# Side-chain swaps in a nanobody against a SnoaL-like protein

The target was a SnoaL-like domain-containing protein from Hyphomonadaceae.

Target sequence: MGKEAFSRWLAAYAAALSNGNWTSCAKLFTEDAIFLPTPFDSPVRGGDRISAHLQAAWSRFDRVDFTAEAIAPGWAHWHVAAGLDVLEESVRFDGLLNAEFTGAEACTRLVLWTESLSPHEDDILAQRDA

Starting nanobody binder, numbered sequentially along its chain: QVQLVESGGGLVQAGGSLRLSCAASGFTLGLSVVHWYRQAPGKEREWVAAILVILGSGHYADSVKGRFTISRDNAKNTVYLQMNSLKPEDTAVYYCNVIPLLTPDPEYDYWGQGTQVTVSA

Predicted starting complex, target first:
């Protein structure tokens, strides 16, 4: 897949998640696509099921601001700021994704690596209470 | 399988303290909001406190601000409610409610069985 085609797909993916457009999200994947929410999880199969999985996973947040930057063909760094309005809090997520394609069409395989951004690294001494 | 074990309730005199625990197994609380609710006999369930576990930030009902502190111990996968300066009005069954974030599991709202807190005059 060309560099520009991947960037367009990536922008569509980020926009679908940010806007909650789950029909558009499902169309980003082939009928037999597989999604690995982590590299070691059981795969989710099919664009409709992949979109439903993503919808459910982010549904507990009131706002999701998903951004991504291509770093190599089929590889992107992504960031989410996800809001919880009742608590007036926001949780940040960072990660990598790998997306595979057959030609310039919809994604056939998506894998995510996810890190949640927290003050745990600033509170290393508290871990010794374990 | 997710399990929540609440503990720490009991009988205490007014002005005393108790610490409630909500220990989770079957998943890591880190990406969760944990609430404490309470219900006195004949009354509606009342929200008491919440913690966004990953940030450690606590939120409180006005009736308990300054007296109660919600906290976490990530190594023990446990959330605590420290209750100080207890009043007879705090007498209730206290419930832990765990709301996991980033989970597609349809069973993601979990409730403990409750623990009784009784504050005598």
């Amino acid at each position: 897949m060309g560099k520009e085609a991947f960037s367009r797909w990536l922008a569509a993916y980020a926009a679908a998640l940010s806007n909650g457009n789950w029909t558009s999200c499902a169309k980003l994947f082939t009928e037999d696509a597989i999604f690995l929410p982590t590299p070691f999880d059981s795969p989710v199969r099919g664009g409709d099921r992949i979109s439903a999985h993503l919808q459910a996973a982010w549904s507990r947040f009131d706002r999701v601001d998903f951004t991504a930057e291509a770093i190599a063909p089929g590889w992107a760094h992504w960031h989410v700021a996800a809001g919880l309005d009742v608590l007036e809090e926001s949780v940040r997520f960072d990660g990598l994704l790998n997306a595979e394609f057959t030609g310039a069409e919809a994604c056939t395989r998506l894998v995510l690596w996810t890190e949640s951004l927290s003050p745990h690294e600033d509170d290393i001494l508290a871990q010794r209470d374990a | 399988q997710v399990q929540l074990v609440e503990s720490g309730g009991g009988l205490v005199q007014a002005g005393g303290s108790l610490r409630l625990s909500c220990a989770a197994s079957g998943f890591t609380l880190g990406l969760s909001v944990v609430h404490w609710y309470r219900q006195a006999p004949g009354k509606e369930r009342e929200w008491v406190a919440a913690i966004l576990v990953i940030l450690g930030s606590g939120h409180y009902a006005d009736s308990v601000k300054g007296r109660f502190t919600i906290s976490r111990d990530n190594a023990k996968n446990t959330v605590y409610l420290q209750m100080n300066s207890l009043k007879p009005e705090d007498t209730a069954v206290y419930y832990c409610n765990v709301i996991p974030l980033l989970t597609p599991d349809p069973e993601y709202d979990y409730w403990g069985q409750g623990t009784q807190v009784t504050v005598s005059a």

All structures and binding outcomes described here were predicted by computer rather than measured.

## 1. L31->I, L101->I and L102->F

The first round replaced three binder leucines. L31 in CDR1 had touched target F93; in CDR3, L101 had lain against target F61 and L84, and L102 against target A57, W58 and F93. Predicted affinity fell sharply. No reliable pose emerged, and no single swap could be blamed.

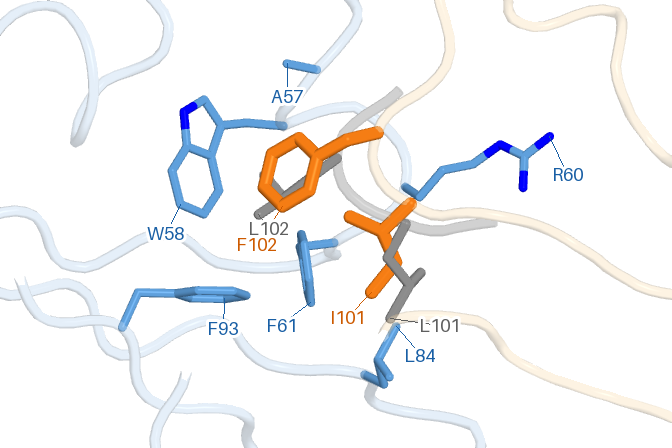
L102->F and L101->I, overlaid on the earlier pose near target W58, F61 and F93, with old side chains gray, new ones orange and target residues blue. Dashes in these pictures mark polar contacts in a single prediction; the text goes by what most predictions agree on, which may be fewer bonds.

## 2. L101->I, L102->F and P104->S

The same two CDR3 swaps were joined by serine in place of binder P104, which had rested on target H53. This variant was predicted to bind far more weakly than the start. Its placement was uncertain, but suspicion fell on the swaps shared with round 1.

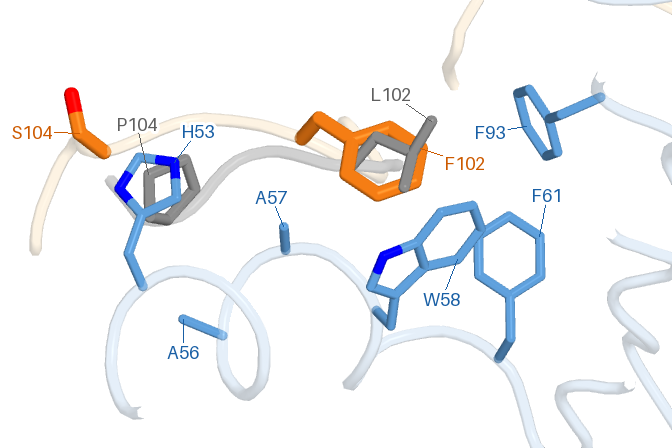
L102->F and P104->S, overlaid on the earlier pose near target H53, A57 and W58.

## 3. L55->M, S57->H and L102->F

Here L102->F accompanied two swaps in CDR2, where binder L55 had touched target P119 and binder S57 had hydrogen-bonded to target E89. Predicted affinity fell, and there was no dependable structure to explain why.

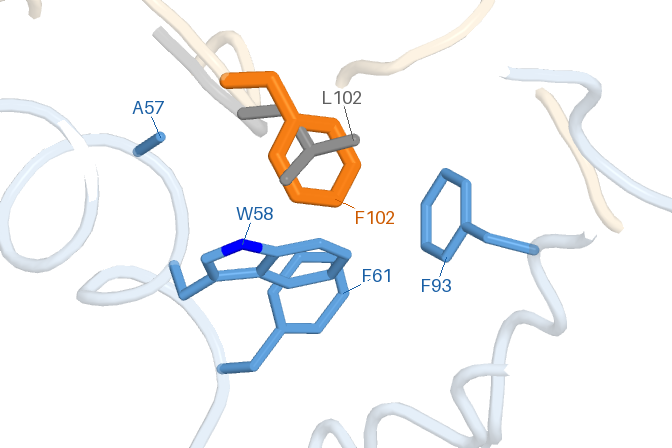
L102->F, overlaid on the earlier pose among target A57, W58, F61 and F93.

## 4. L101->I

Binder L101, the partner of target F61 and L84, was changed alone. That sufficed for a large fall in predicted affinity, with no settled pose. Isoleucine branches closer to the backbone than leucine, which the starting loop may have accommodated poorly. This swap could account for the losses in rounds 1 and 2.

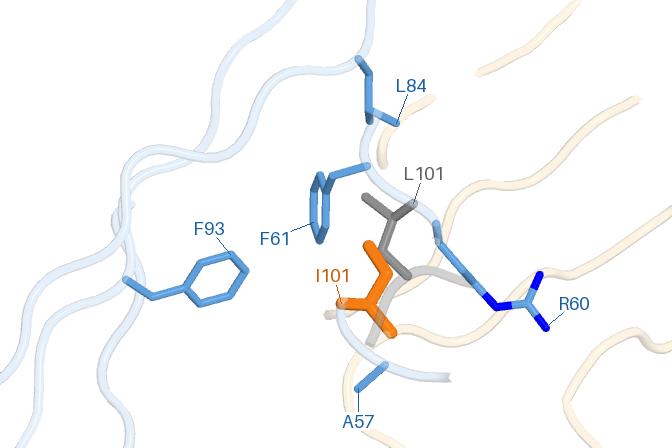
L101->I beside target R60, F61 and L84.

## 5. S57->H

Histidine replaced the binder serine that had hydrogen-bonded to target E89. The variant was predicted to bind more tightly and became the best design so far. Binder H57 kept the bond and also lay against the glutamate, so the ring probably helped by adding contact without sacrificing polarity.

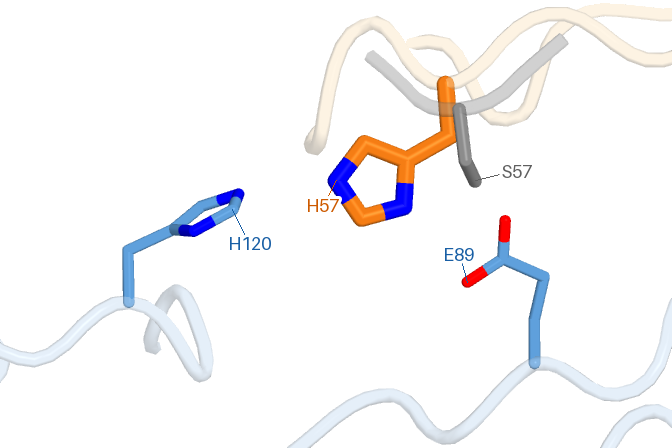
S57->H with target E89 and H120.

## 6. L31->F

With H57 carried forward, binder L31, which touched target F93, became phenylalanine. Predicted affinity fell. The ring reached target S116 as well as F93, but binder L102 lost its packing against target A57. The bulkier residue may have disturbed CDR3, which leaned on the same target phenylalanine.

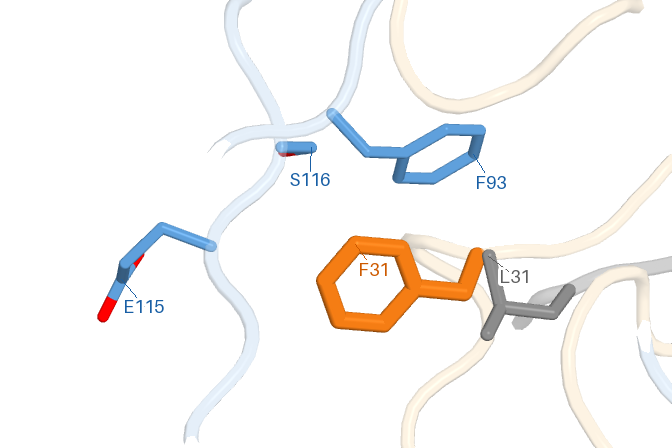
L31->F near target F93 and S116.

## 7. L55->M, L102->K and Y108->G

In the best design so far, binder L55 touched target S118, binder L102 sat among target A57, W58 and F93, and binder Y108 had a backbone hydrogen bond with target R60. With all three replaced, the nanobody was predicted to bind far more weakly and could not be placed reliably. Burying a charged lysine among aromatic rings was a plausible cost, though it was not tested alone.

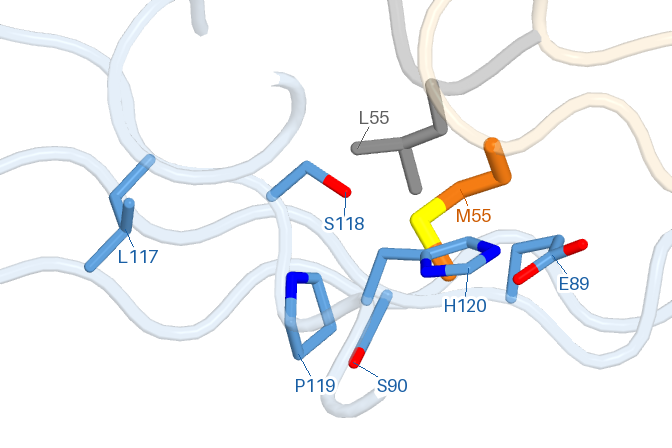
L55->M near target S118 and P119.

## 8. H59->T and I99->Y

Binder H59 had touched target L87 and E89, hydrogen-bonding to the latter, while binder I99 had leaned on target R60. A steep fall in predicted affinity followed, leaving the pose unresolved. Threonine may have been too short to replace histidine, or tyrosine too large for its site.

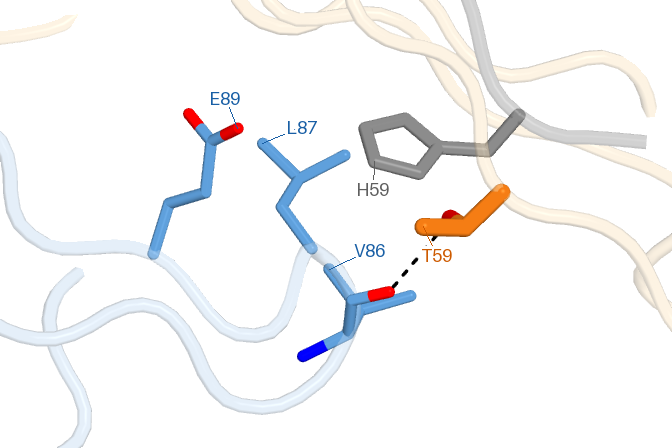
H59->T beside target L87 and E89.

## 9. H59->F, P100->M and D109->Y

Binder H59 was changed again, along with P100 and D109, both of which had only grazed target R60. Predicted affinity fell far below that of the best design so far, and no trustworthy pose was found. A phenylalanine side chain cannot hydrogen-bond to target E89, which offered one possible cause.

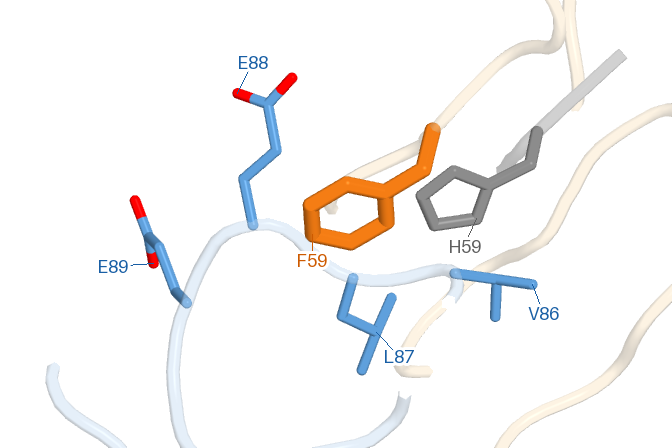
H59->F beside target L87, E88 and E89.

## 10. T103->R, P106->L and D109->G

Binder P106 had contacted target A56 and R60, with a backbone hydrogen bond to the arginine; binder T103 and D109 had made only glancing contacts. The variant was predicted to bind more weakly.

The new arginine and leucine merely brushed the target, and the glycine made no lasting contact. Binder P104 gained target A56 and A57, but binder I99, L101 and L102 each lost a contact. The loop seemed to have shifted, perhaps for want of proline's rigidity.

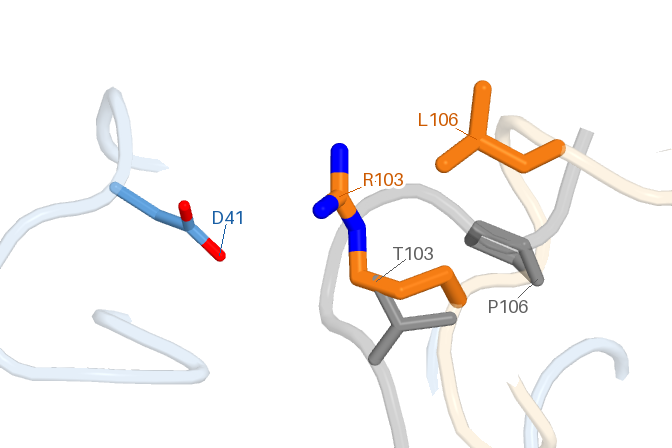
P106->L and T103->R with target D41, the old binder overlaid on the new pose.

## 11. L31->I

Binder L31, next to target F93, was exchanged for its isomer. Predicted affinity was essentially unchanged, and the swap was not kept. Isoleucine touched the same ring, suggesting that either aliphatic shape served here.

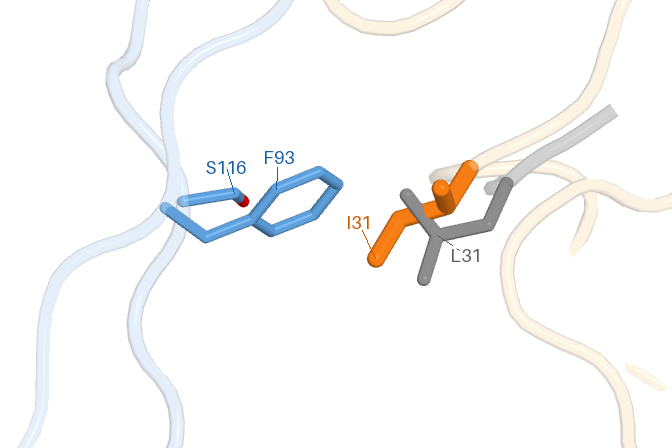
L31->I near target F93 and S116.

## 12. H57->Q, L101->W and P106->G

This round altered the binder's partners for three target sites: H57 at target E89, L101 at target F61 and L84, and P106 at target A56 and R60. The result was predicted to bind much more weakly. Tryptophan may have overfilled its site, but without a credible pose the effects could not be separated.

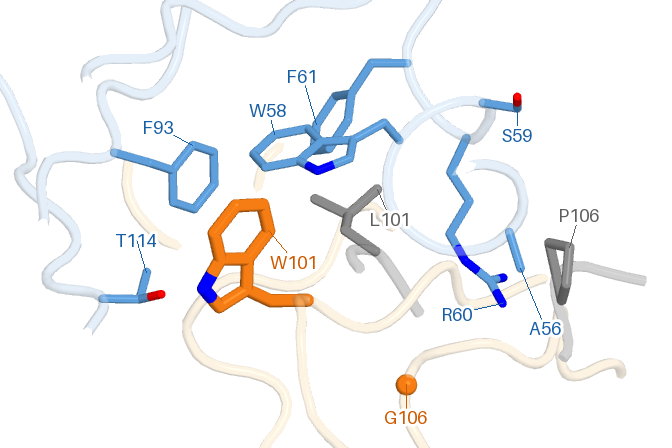
L101->W and P106->G near target A56, R60 and F61.

## 13. V33->Q, P100->G and L101->F

Binder V33 had touched target L87, binder P100 had skimmed target R60, and binder L101 had met target F61 and L84. Predicted affinity fell heavily, and the model gave no firm arrangement. A polar group against leucine, a looser backbone and an oversized ring were all possible causes.

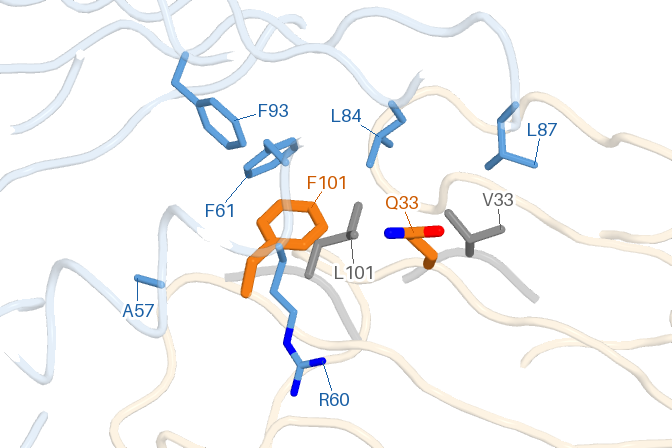
L101->F and V33->Q near target F61, L84 and L87.

## 14. L31->I, P100->L and L102->F

Binder L31 and L102 had shared target F93, the latter also touching target A57 and W58, while binder P100 had scarcely reached target R60. Predicted affinity rose, and all three swaps joined H57 in the best design so far.

Binder F102 kept the leucine's three partners, I31 added target S116, and L100 remained marginal. Target R60 exchanged its contacts with binder I99 and P106 for a backbone hydrogen bond with binder T103 and packing with Y108. Since L31->I alone had been neutral, aromatic packing or a loop reshaped by losing proline may have supplied the gain. The earlier losses involving L102->F had come with different companion swaps.

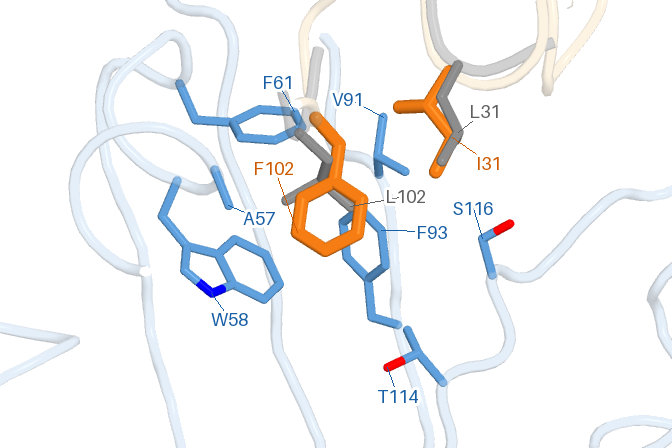
L102->F and L31->I among target W58, F93 and S116.

## 15. L55->R and Y108->F

Binder L55 now lay loosely near target E89, S90, L117 and P119, and binder Y108 rested on target R60. With both swapped, the nanobody was predicted to bind more weakly. Binder R55 met target E89, F108 stayed on target R60, and I31 gained target V91. These contacts did not explain the loss, which came despite an apparent match of charges.

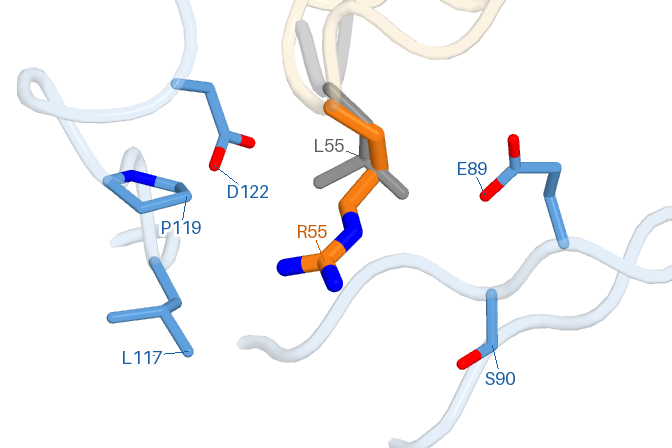
L55->R near target E89, P119 and D122.

## 16. L55->M

The same loosely held binder leucine became methionine. Predicted affinity stayed about level, so the swap was set aside. Binder M55 settled against target P119 and binder I31 again reached target V91, but these additions apparently counted for little.

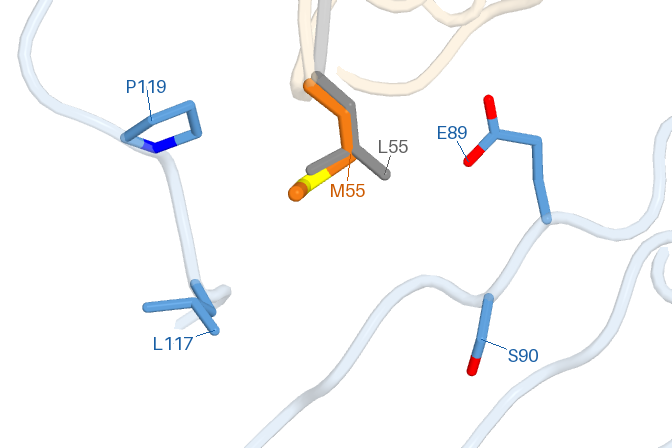
L55->M near target L117 and P119.

## 17. L55->M and L101->I

The methionine swap was repeated together with a change at binder L101, still against target F61 and L84. This variant was predicted to bind more tightly, and both swaps were kept.

Binder M55 touched target P119 as before. Binder I101 retained the leucine's partners and added both packing and a backbone hydrogen bond with target R60. Comparison with round 16 pointed to L101->I, the very swap that had cost so much in round 4. Its binder neighbours were now L100 and F102, which may have let the loop accept a side chain branched near the backbone.

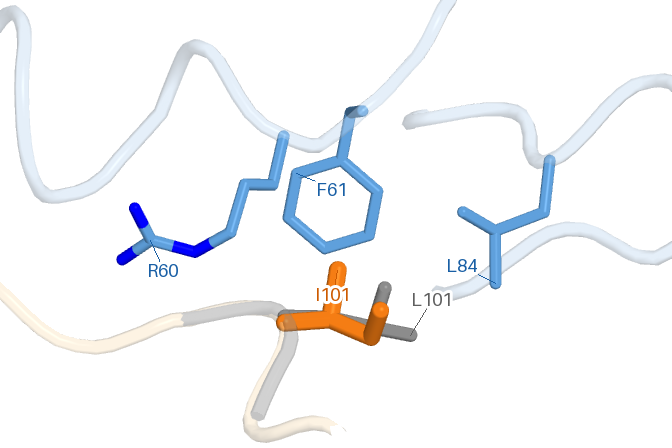
L101->I with target R60, F61 and L84.

## The final design and the target's preferences

The round 17 design was the best overall and was predicted to bind far more tightly than the start, with a confidently modelled interface. It carried L31->I, L55->M, S57->H, P100->L, L101->I and L102->F.

Final sequence: QVQLVESGGGLVQAGGSLRLSCAASGFTLGISVVHWYRQAPGKEREWVAAILVIMGHGHYADSVKGRFTISRDNAKNTVYLQMNSLKPEDTAVYYCNVILIFTPDPEYDYWGQGTQVTVSA

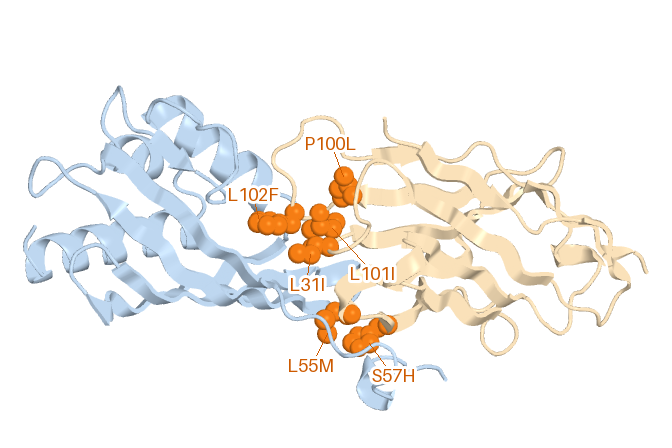
The final complex, with the target pale blue, the binder pale orange and the side chains that differ from the start as orange spheres.

The predictions favored a hydrophobic CDR3 against the target's aromatic patch: binder I101 on target F61 and L84, and binder F102 among target A57, W58, F61 and F93. Binder positions 100, 101 and 103 held target R60 through backbone hydrogen bonds. L100, I101 and F102 were best treated as a set, since isoleucine was strongly disfavored in the original loop.

Elsewhere, the favored design used aliphatic side chains: I31 on target V91 and F93, V33 on target L87, and L52 and I54 around target V91. Target E89 was served by histidines at binder positions 57 and 59, each able to pack and hydrogen-bond. Binder position 55 accepted leucine or methionine.

The predictions argued against phenylalanine at binder position 31. Less certainly, because these swaps came only in combinations, they discouraged positive charge at 55 or 102, aromatic rings at 101, and replacement of H59.